# Fitting an antibody to a bacterial WYL domain protein

A loop valine stood out on the surface of the target, a bacterial WYL domain-containing protein, because both chains of the starting antibody Fv converged on it. The site also took in nearby loops, a strand and a helical lysine. All structures and binding effects here came from computation, not measurement.

Target sequence: MNQIIVDAINNKKMIEFKYNGGVRIVEPHCYGISTAGNESLRAYQVDGYSSSDPKDMKLFTLSKASDISLLEKHFDGPRPEYVRGDSAMSHIYCEL

Starting antibody: VH: EVTLKESGPALVKPTQTLTLTCTFSGFSLSTRGMAVGWIRQPPGKALEWLANIYFNDKKFYNPSLKNRLTISKDTSKNQVVLTMTNMDPVDTATYYCARDLGEMIDVWGQGTMVTVSS VL: DIQMTQSPSSLSASVGDRVTITCLASEDIGDLLAWYQQKPGKAPKLLIYAASILQSGVPSRFSGSGSGTDYTLTISSLQPEDFATYYCQQKFTYRGTFGGGTKVEIK

Predicted structure:
Amino acid sequence: MNQIIVDAINNKKMIEFKYNGGVRIVEPHCYGISTAGNESLRAYQVDGYSSSDPKDMKLFTLSKASDISLLEKHFDGPRPEYVRGDSAMSHIYCEL
Amino acid sequence: EVTLKESGPALVKPTQTLTLTCTFSGFSLSTRGMAVGWIRQPPGKALEWLANIYFNDKKFYNPSLKNRLTISKDTSKNQVVLTMTNMDPVDTATYYCARDLGEMIDVWGQGTMVTVSS
Amino acid sequence: DIQMTQSPSSLSASVGDRVTITCLASEDIGDLLAWYQQKPGKAPKLLIYAASILQSGVPSRFSGSGSGTDYTLTISSLQPEDFATYYCQQKFTYRGTFGGGTKVEIK
């Protein structure tokens, strides 16, 4: 369980991490274990690497993330498109 | 046993509105995390995702079709309804409903063929 | 949205052959990829999710691999019942898009 992600969700702070070749800046929404058994983060990407549309709600597999750091910038709260109680999670550690 | 079954008209005229009903059993759409989606497949062509509806009434639509699609649910009847406006012959397809568990679609209905012609 | 490109669009192979099908995503999808099998006249059936996890009841000759943008479905020894079209779907976003499909014909 990554305390940086828990703190970010609880304080509505953005996080930054490298994810498979590119830096992502995200609004973390739901942190848990996926139905596949992977430590996972549902987050809205606001900036950073993306070859298509960077701004969307995405499901990040945390074993593929590195250099996870808490940013000073806050966000307002859950995006309208966020589905609370995320269907892809078998267990939720923390969510908005 | 989880099952889903599509129902609706086999033939629709151009410009009319298509209404399809998915009736399912073996699970409840009121259960946390449950979702039902619609996928179509024109004859001989690829699968195209259309829309999803979640247990908490959150809805998602294919962006290229979002102004033509409406999805709704009646959890007491175990039904999900898809409405598609301004039908055109290119919308001729088999329409499937399916259970979406987030990381995959695990159960599909048998599909219903909808033909759009004069 | 994320585009999924499958290749080849079709292939012919003999029973017993090793068959590979590829799926290319327009951006990194973090192994959030499902594979489906569709036999003629039937609804699709889930084979693999999370890129590599076999759905219950699926024969072990099916396997999935890959990462990032490049994913592969492998049938280690093709059987007569594997004549079908195979589709990938990304589940990285809520708006899961499908690949164009790969038709496998048994020679």
């Amino acid at each position: 369980m990554n305390q940086i992600i828990v703190d970010a969700i609880n304080n509505k702070k953005m996080i930054e991490f490298k994810y498979n070749g590119g830096v992502r800046i995200v609004e973390p929404h739901c942190y848990g274990i996926s139905t596949a058994g992977n430590e996972s983060l549902r987050a809205y990407q606001v900036d950073g690497y993306s070859s298509s549309d960077p701004k969307d709600m995405k499901l990040f597999t945390l074993s593929k993330a590195s250099d996870i750091s808490l940013l000073e910038k806050h966000f307002d709260g859950p995006r309208p498109e966020y589905v609370r109680g995320d269907s892809a999670m078998s267990h939720i550690y923390c969510e908005l | 046993e989880v099952t889903l079954k599509e129902s609706g008209p086999a033939l629709v005229k151009p410009t009319q509105t298509l209404t399809l009903t998915c009736t399912f059993s073996g699970f409840s759409l009121s259960t946390r995390g449950m979702a039902v989606g619609w996928i179509r497949q024109p004859p001989g062509k690829a699968l195209e995702w259309l829309a999803n509806i979640y247990f908490n009434d959150k809805k998602f639509y294919n962006p290229s079709l979002k102004n033509r699609l409406t999805i709704s649910k009646d959890t007491s009847k175990n039904q999900v309804v898809l409405t598609m406006t301004n039908m055109d012959p290119v919308d001729t397809a088999t329409y499937y409903c399916a259970r979406d568990l987030g990381e995959m679609i695990d159960v599909w209905g048998q599909g219903t063929m909808v033909t759009v012609s004069s | 949205d994320i585009q999924m490109t499958q290749s080849p669009s079709s292939l012919s192979a003999s029973v017993g052959d090793r068959v590979t099908i590829t799926c290319l995503a327009s951006e990194d999808i973090g192994d959030l990829l499902a594979w489906y099998q569709q036999k003629p006249g039937k609804a699709p059936k889930l084979l693999i999710y999370a890129a590599s996890i076999l759905q219950s009841g699926v024969p072990s000759r099916f396997s999935g691999s890959g990462s990032g943008t490049d994913y592969t479905l492998t049938i280690s020894s093709l059987q007569p019942e594997d004549f079908a079209t195979y589709y990938c779907q990304q589940k990285f976003t809520y708006r899961g898009t499908f690949g164009g499909g790969t038709k496998v014909e048994i020679k």

The prefixes H: and L: mark the antibody's heavy and light chains, and unprefixed residues belong to the target. Numbering runs sequentially along each chain.

At the start, H:Tyr54, H:Lys58, H:Phe60 and L:Tyr94 surrounded that valine, Val83. L:Phe92 lay along the strand from Lys58 to Phe60, and H:Glu103 reached the loop carrying Thr35 and Ala36.

## 1. L:I53N/L:T93I

This pair was predicted to improve binding and gave the new working design. In CDR-L3, L:Ile93 packed against Asp56, which threonine had only grazed, while in CDR-L2, L:Asn53 gave up most of the contact with Ala36. The larger side chain at L:93 may explain the gain, but neither substitution was tested alone.

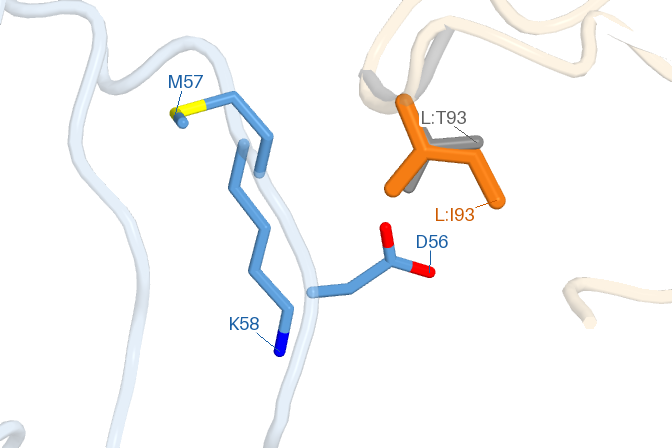
L:T93I is shown beside Asp56, Met57 and Lys58, with the old side chain gray, the new one orange and target residues blue. Only one of the repeated predictions is pictured each time, with dashes for its possible hydrogen bonds; only those that persist from model to model count as bonds in the text.

## 2. L:N53V/L:R95H

These substitutions were predicted to be harmful and were dropped. L:Val53 only brushed Ala36, as asparagine had. In CDR-L3, L:Arg95 had formed a salt bridge with Asp56, whereas the shorter, mostly neutral histidine found no lasting partner, the likelier source of the loss.

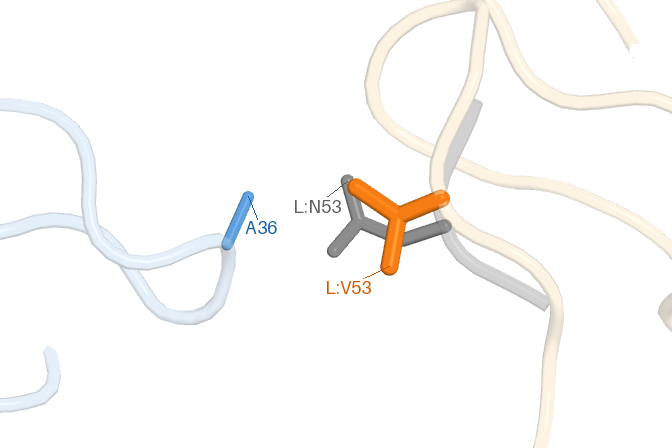
L:N53V is shown with Ala36.

## 3. H:R32P/H:K58R

The combination was predicted to impair binding and was set aside. In CDR-H1, proline lost the salt bridge from H:Arg32 to Glu95 and most of its packing on Gly85. In CDR-H2, H:Arg58 kept lysine's hydrogen bond to the Pro80 backbone, added one to the Tyr82 backbone and packed more widely. Proline may have constrained its loop, although either substitution could have been responsible.

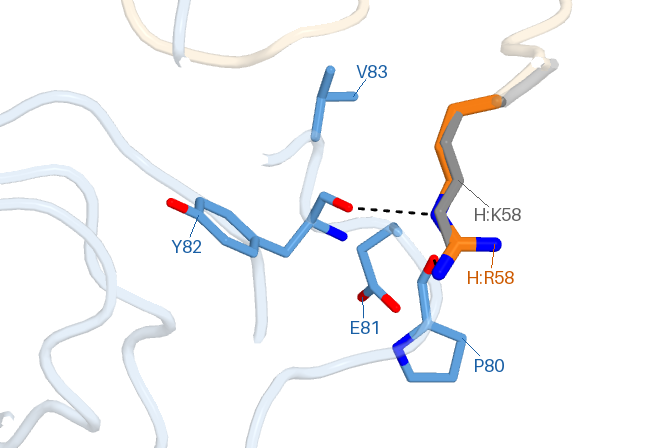
H:K58R is shown with Pro80, Glu81, Tyr82 and Val83.

## 4. H:Y54V

Shrinking this CDR-H2 residue was predicted to be very harmful, so tyrosine stayed. Its ring had rested on Val83, and with valine the complex could not be modelled reliably. A short, branched side chain probably could not reproduce the ring's fit.

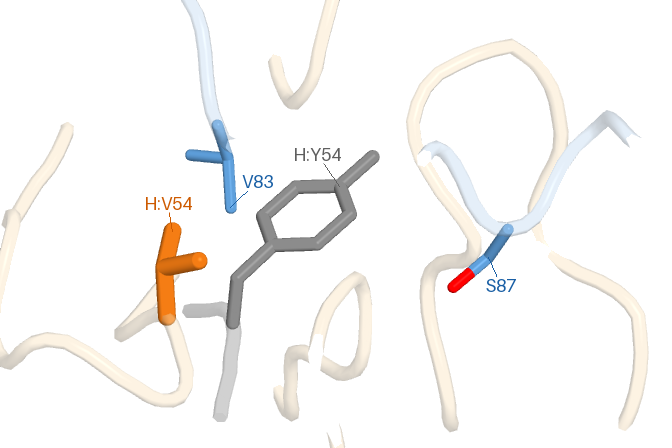
H:Y54V is shown with Val83 and Ser87.

## 5. H:R32P/L:I93Y

Together these were predicted to impair binding severely, and neither was kept. Proline again removed arginine's contacts with Gly85 and Glu95. L:Tyr93 packed against Asp56 and Lys58, but the salt bridge between L:Glu27 and Lys58 disappeared. The bulky ring may have disturbed that pairing, though its effect could not be separated from proline's.

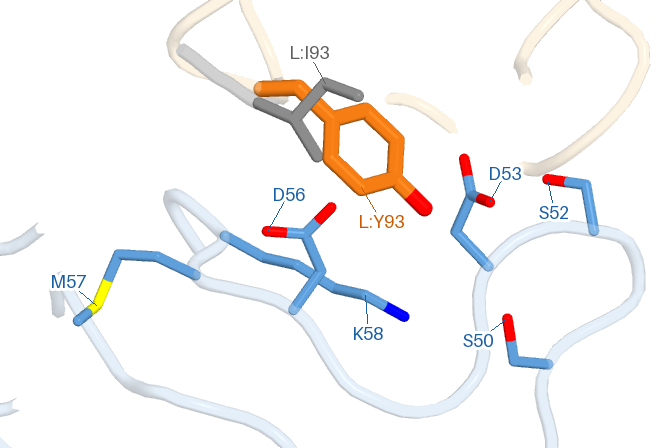
L:I93Y is shown with target residues including Asp56, Met57 and Lys58.

## 6. H:E103W/L:Y94I

This step was predicted to be very harmful and was discarded. In CDR-H3, H:Glu103 had hydrogen-bonded to the backbone of Thr35 and Ala36. In CDR-L3, L:Tyr94 had lain against Arg42, Met57 and Val83 and bonded to the Val83 backbone. Neither replacement offered the same polar group, but no trustworthy model of the complex emerged to show what happened.

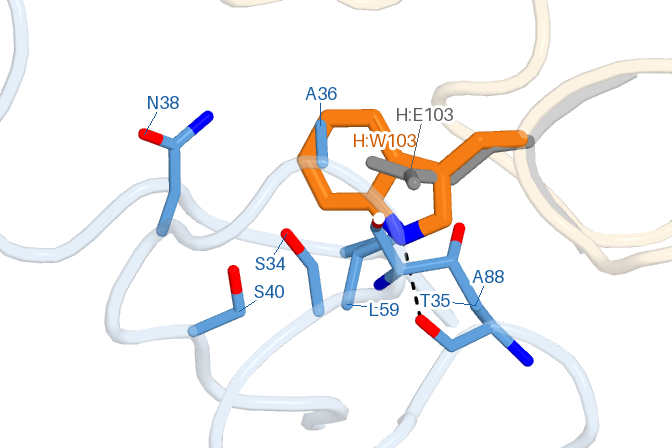
H:E103W is shown with target residues including Ser34, Thr35, Ala36 and Ala88.

## 7. H:Y54W

A larger ring here was predicted to impair binding greatly, leaving the working design unchanged. Tryptophan retained the packing on Val83 and also reached Ser87, so the contacts did not explain the result. Taken with step 4, it suggested that the position suited tyrosine's particular size and shape.

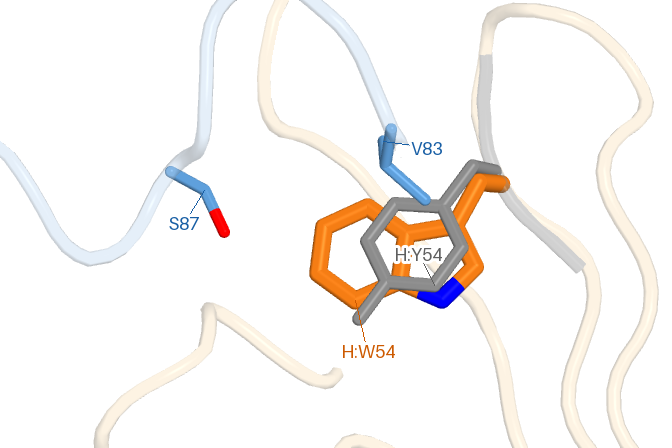
H:Y54W is shown with Val83 and Ser87.

## 8. H:R32S/H:K58L

The pair was predicted to be harmful and was not carried forward. Serine lost the salt bridge to Glu95, while leucine packed against Tyr82 and Val83 but could not donate lysine's hydrogen bond to Pro80. H:Phe55 also gained contact with Val83. The added nonpolar packing apparently did not repay the polar losses.

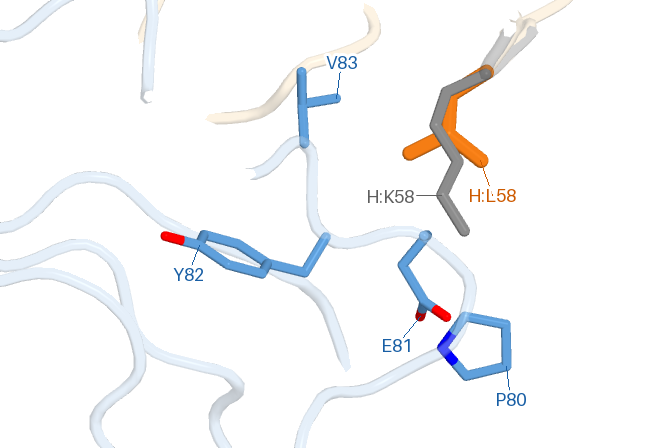
H:K58L is shown with the loop from Pro80 to Val83.

## 9. L:F92D

Aspartate at this CDR-L3 position was predicted to be very harmful, so phenylalanine remained. The ring had covered Lys58, Leu59 and Phe60. Aspartate preserved the backbone pairing with Leu59 and formed a salt bridge with Lys58, but no longer packed on Leu59 or Phe60. Even with further polar contacts appearing nearby, a charge seemed a poor exchange for covering hydrophobic surface.

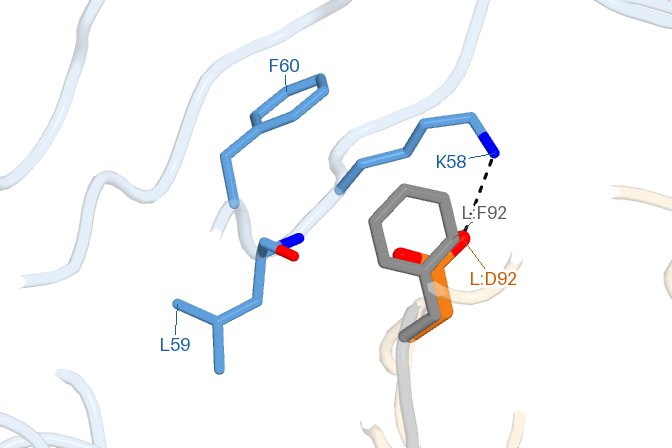
L:F92D is shown with Lys58, Leu59 and Phe60.

## 10. L:L32A

This CDR-L1 truncation was predicted to be harmless, but brought no clear gain and was not adopted. Leucine had leaned on Leu59, whereas alanine made no persistent contact. That packing therefore seemed to contribute little.

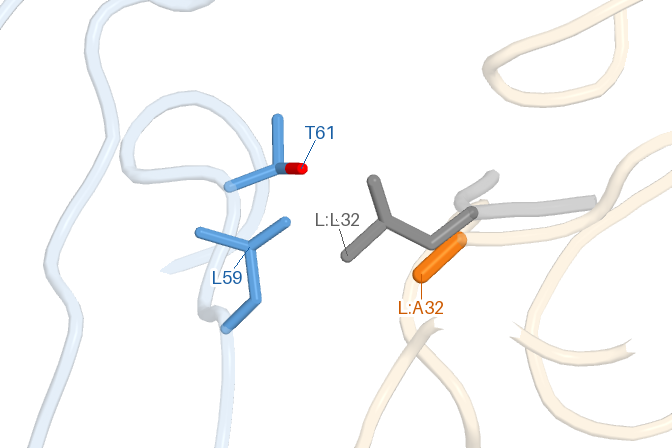
L:L32A is shown with Leu59 and Thr61.

## 11. H:F60I

This CDR-H2 substitution was predicted to improve binding greatly and joined the working design. Phenylalanine had contacted Glu81 and Val83, and isoleucine kept only Val83. Around it, however, H:Phe55 now met Gly85, H:Asn56 hydrogen-bonded to the Arg84 backbone and H:Lys58 packed against Glu81, while H:Arg32 loosened from Gly85. The smaller hydrophobic side chain may have let the whole CDR settle more snugly against the target loop.

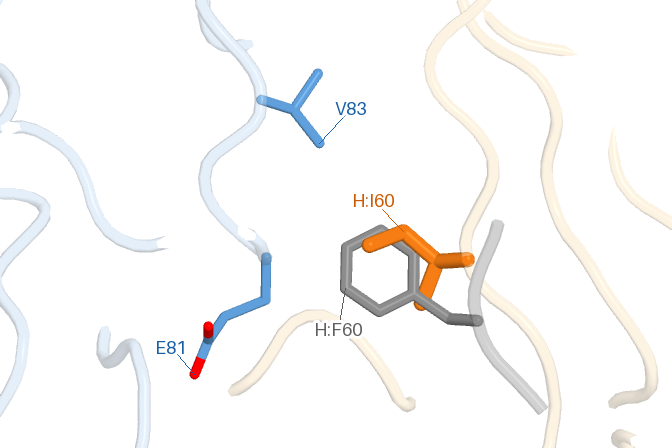
H:F60I is shown with Glu81 and Val83.

## 12. H:F55R

Arginine at this CDR-H2 position was predicted to impair binding sharply and was rejected. It lost phenylalanine's packing on Gly85, and the hydrogen bonds from H:Gly33 to Ser87 and H:Asn56 to Arg84 also vanished. New contacts by H:Arg32 did not compensate. The ring probably helped seat its neighbours.

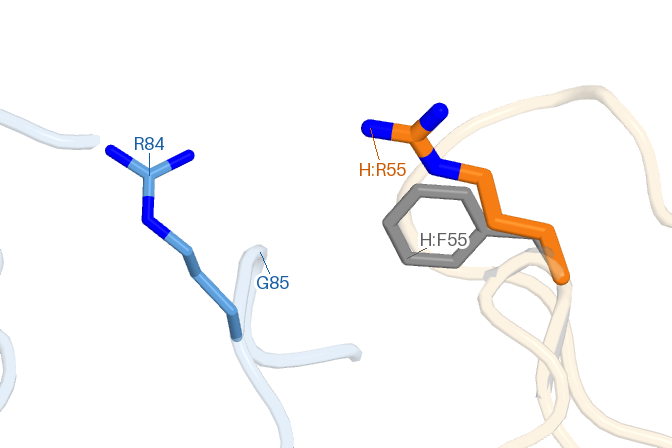
H:F55R is shown with Arg84 and Gly85.

## 13. H:E103D

Shortening the CDR-H3 acid was predicted to be harmful, and glutamate was retained. It had bonded to Ser34 and the backbone of Thr35 and Ala36 while resting on Ala88. Aspartate bonded only to Thr35. Since the charge was unchanged, reach was probably what mattered.

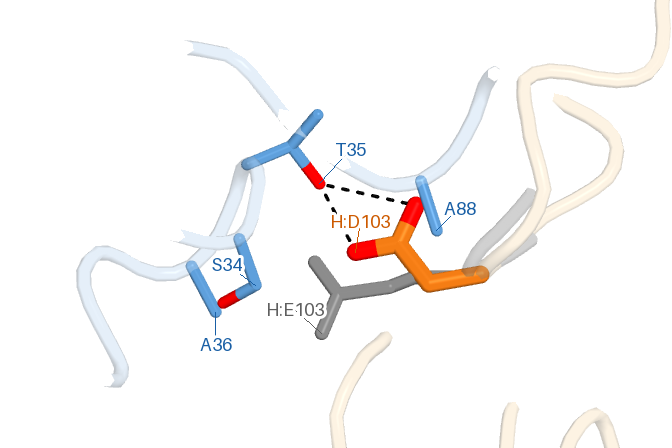
H:E103D is shown with Ser34, Thr35, Ala36 and Ala88.

## 14. H:D100L/H:L101T

These CDR-H3 substitutions were predicted to be very harmful and were abandoned. Both original residues had merely skimmed the target near Ser87, and neither replacement held a contact. The H:Gly33 bond to Ser87 and the H:Lys58 packing on Glu81 were also lost, suggesting that one or both originals supported the shape of the binding loops.

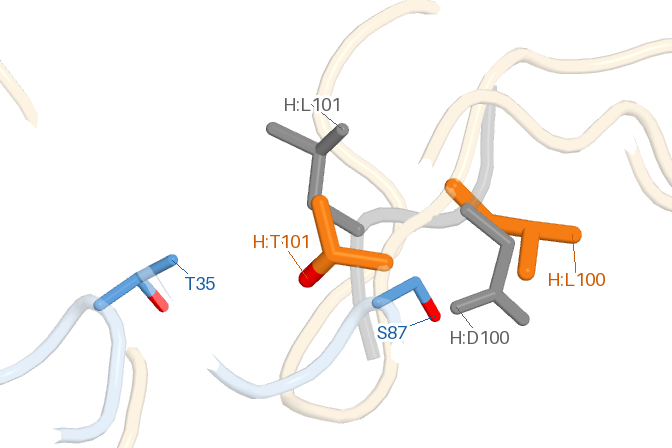
H:D100L/H:L101T is shown with Thr35 and Ser87.

## 15. H:R32K

This CDR-H1 exchange was predicted to be harmless, without advancing the working design. By now arginine made only glancing contact with Gly85 and Ile92. Lysine packed against Gly85 and paired with Glu95, but the cost of desolvating and ordering a flexible, charged side chain may have offset those gains.

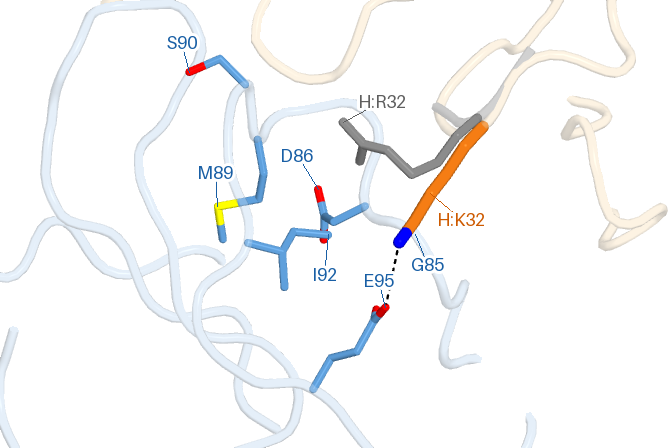
H:R32K is shown with target residues including Gly85, Ile92 and Glu95.

## 16. H:Y54N/L:N53V

This pair was predicted to impair binding severely and was not kept. H:Asn54 still met Val83 and added a hydrogen bond to the Arg84 backbone, L:Val53 remained at the fringe of Ala36, and H:Glu103 lost its packing on Ala88. Steps 4 and 7 pointed to the missing tyrosine, although a contribution from L:N53V could not be excluded.

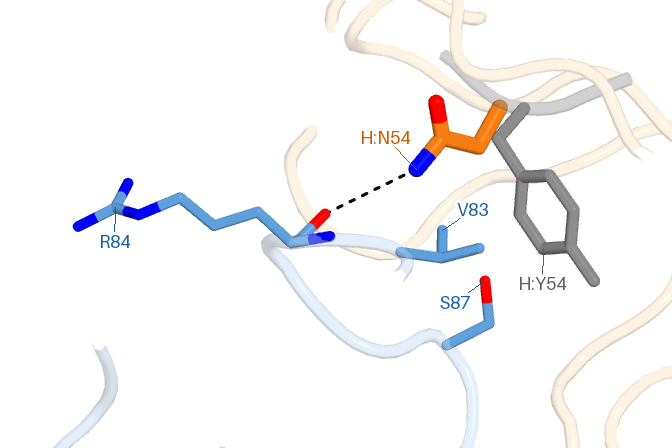
H:Y54N is shown with Val83, Arg84 and Ser87.

## What the target wanted from a binder

The best design came from step 11, carried H:F60I/L:I53N/L:T93I and was predicted to bind far better than the start, with a confidently modelled interface.

Final antibody: VH: EVTLKESGPALVKPTQTLTLTCTFSGFSLSTRGMAVGWIRQPPGKALEWLANIYFNDKKIYNPSLKNRLTISKDTSKNQVVLTMTNMDPVDTATYYCARDLGEMIDVWGQGTMVTVSS VL: DIQMTQSPSSLSASVGDRVTITCLASEDIGDLLAWYQQKPGKAPKLLIYAASNLQSGVPSRFSGSGSGTDYTLTISSLQPEDFATYYCQQKFIYRGTFGGGTKVEIK

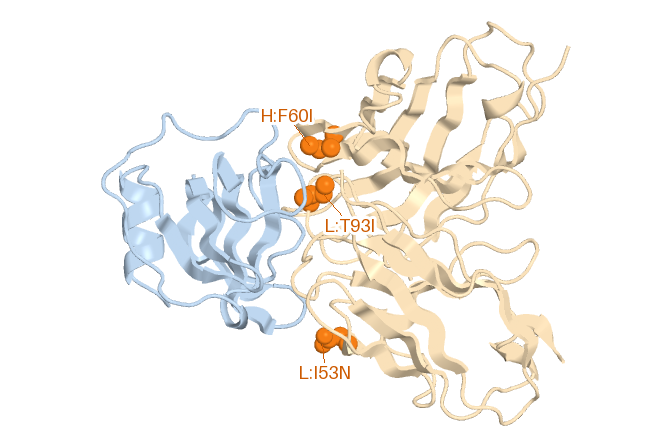
The final complex is shown with the target pale blue, the binder pale orange and side chains that differ from the start as orange spheres.

The predictions favored a close fit around Val83 and its loop: tyrosine at H:54, phenylalanine at H:55 and the compact hydrophobic isoleucine at H:60. Elsewhere they favored an aromatic ring at L:92 over Leu59 and Phe60, and glutamate's full reach at H:103. Support for L:Ile93, L:Tyr94, L:Arg95, H:Lys58, H:Asp100 and H:Leu101 was less direct, since each was changed only in a pair. Alanine was tolerated at L:32 and lysine at H:32.

The predictions argued against resizing H:Tyr54, replacing interface rings with charges, or altering CDR-H3 residues just because they seemed idle, and both pairs containing H:Pro32 fared poorly. Extra contacts alone were a weak guide, since the largest predicted gain came from a smaller side chain whose neighbours engaged the target more fully.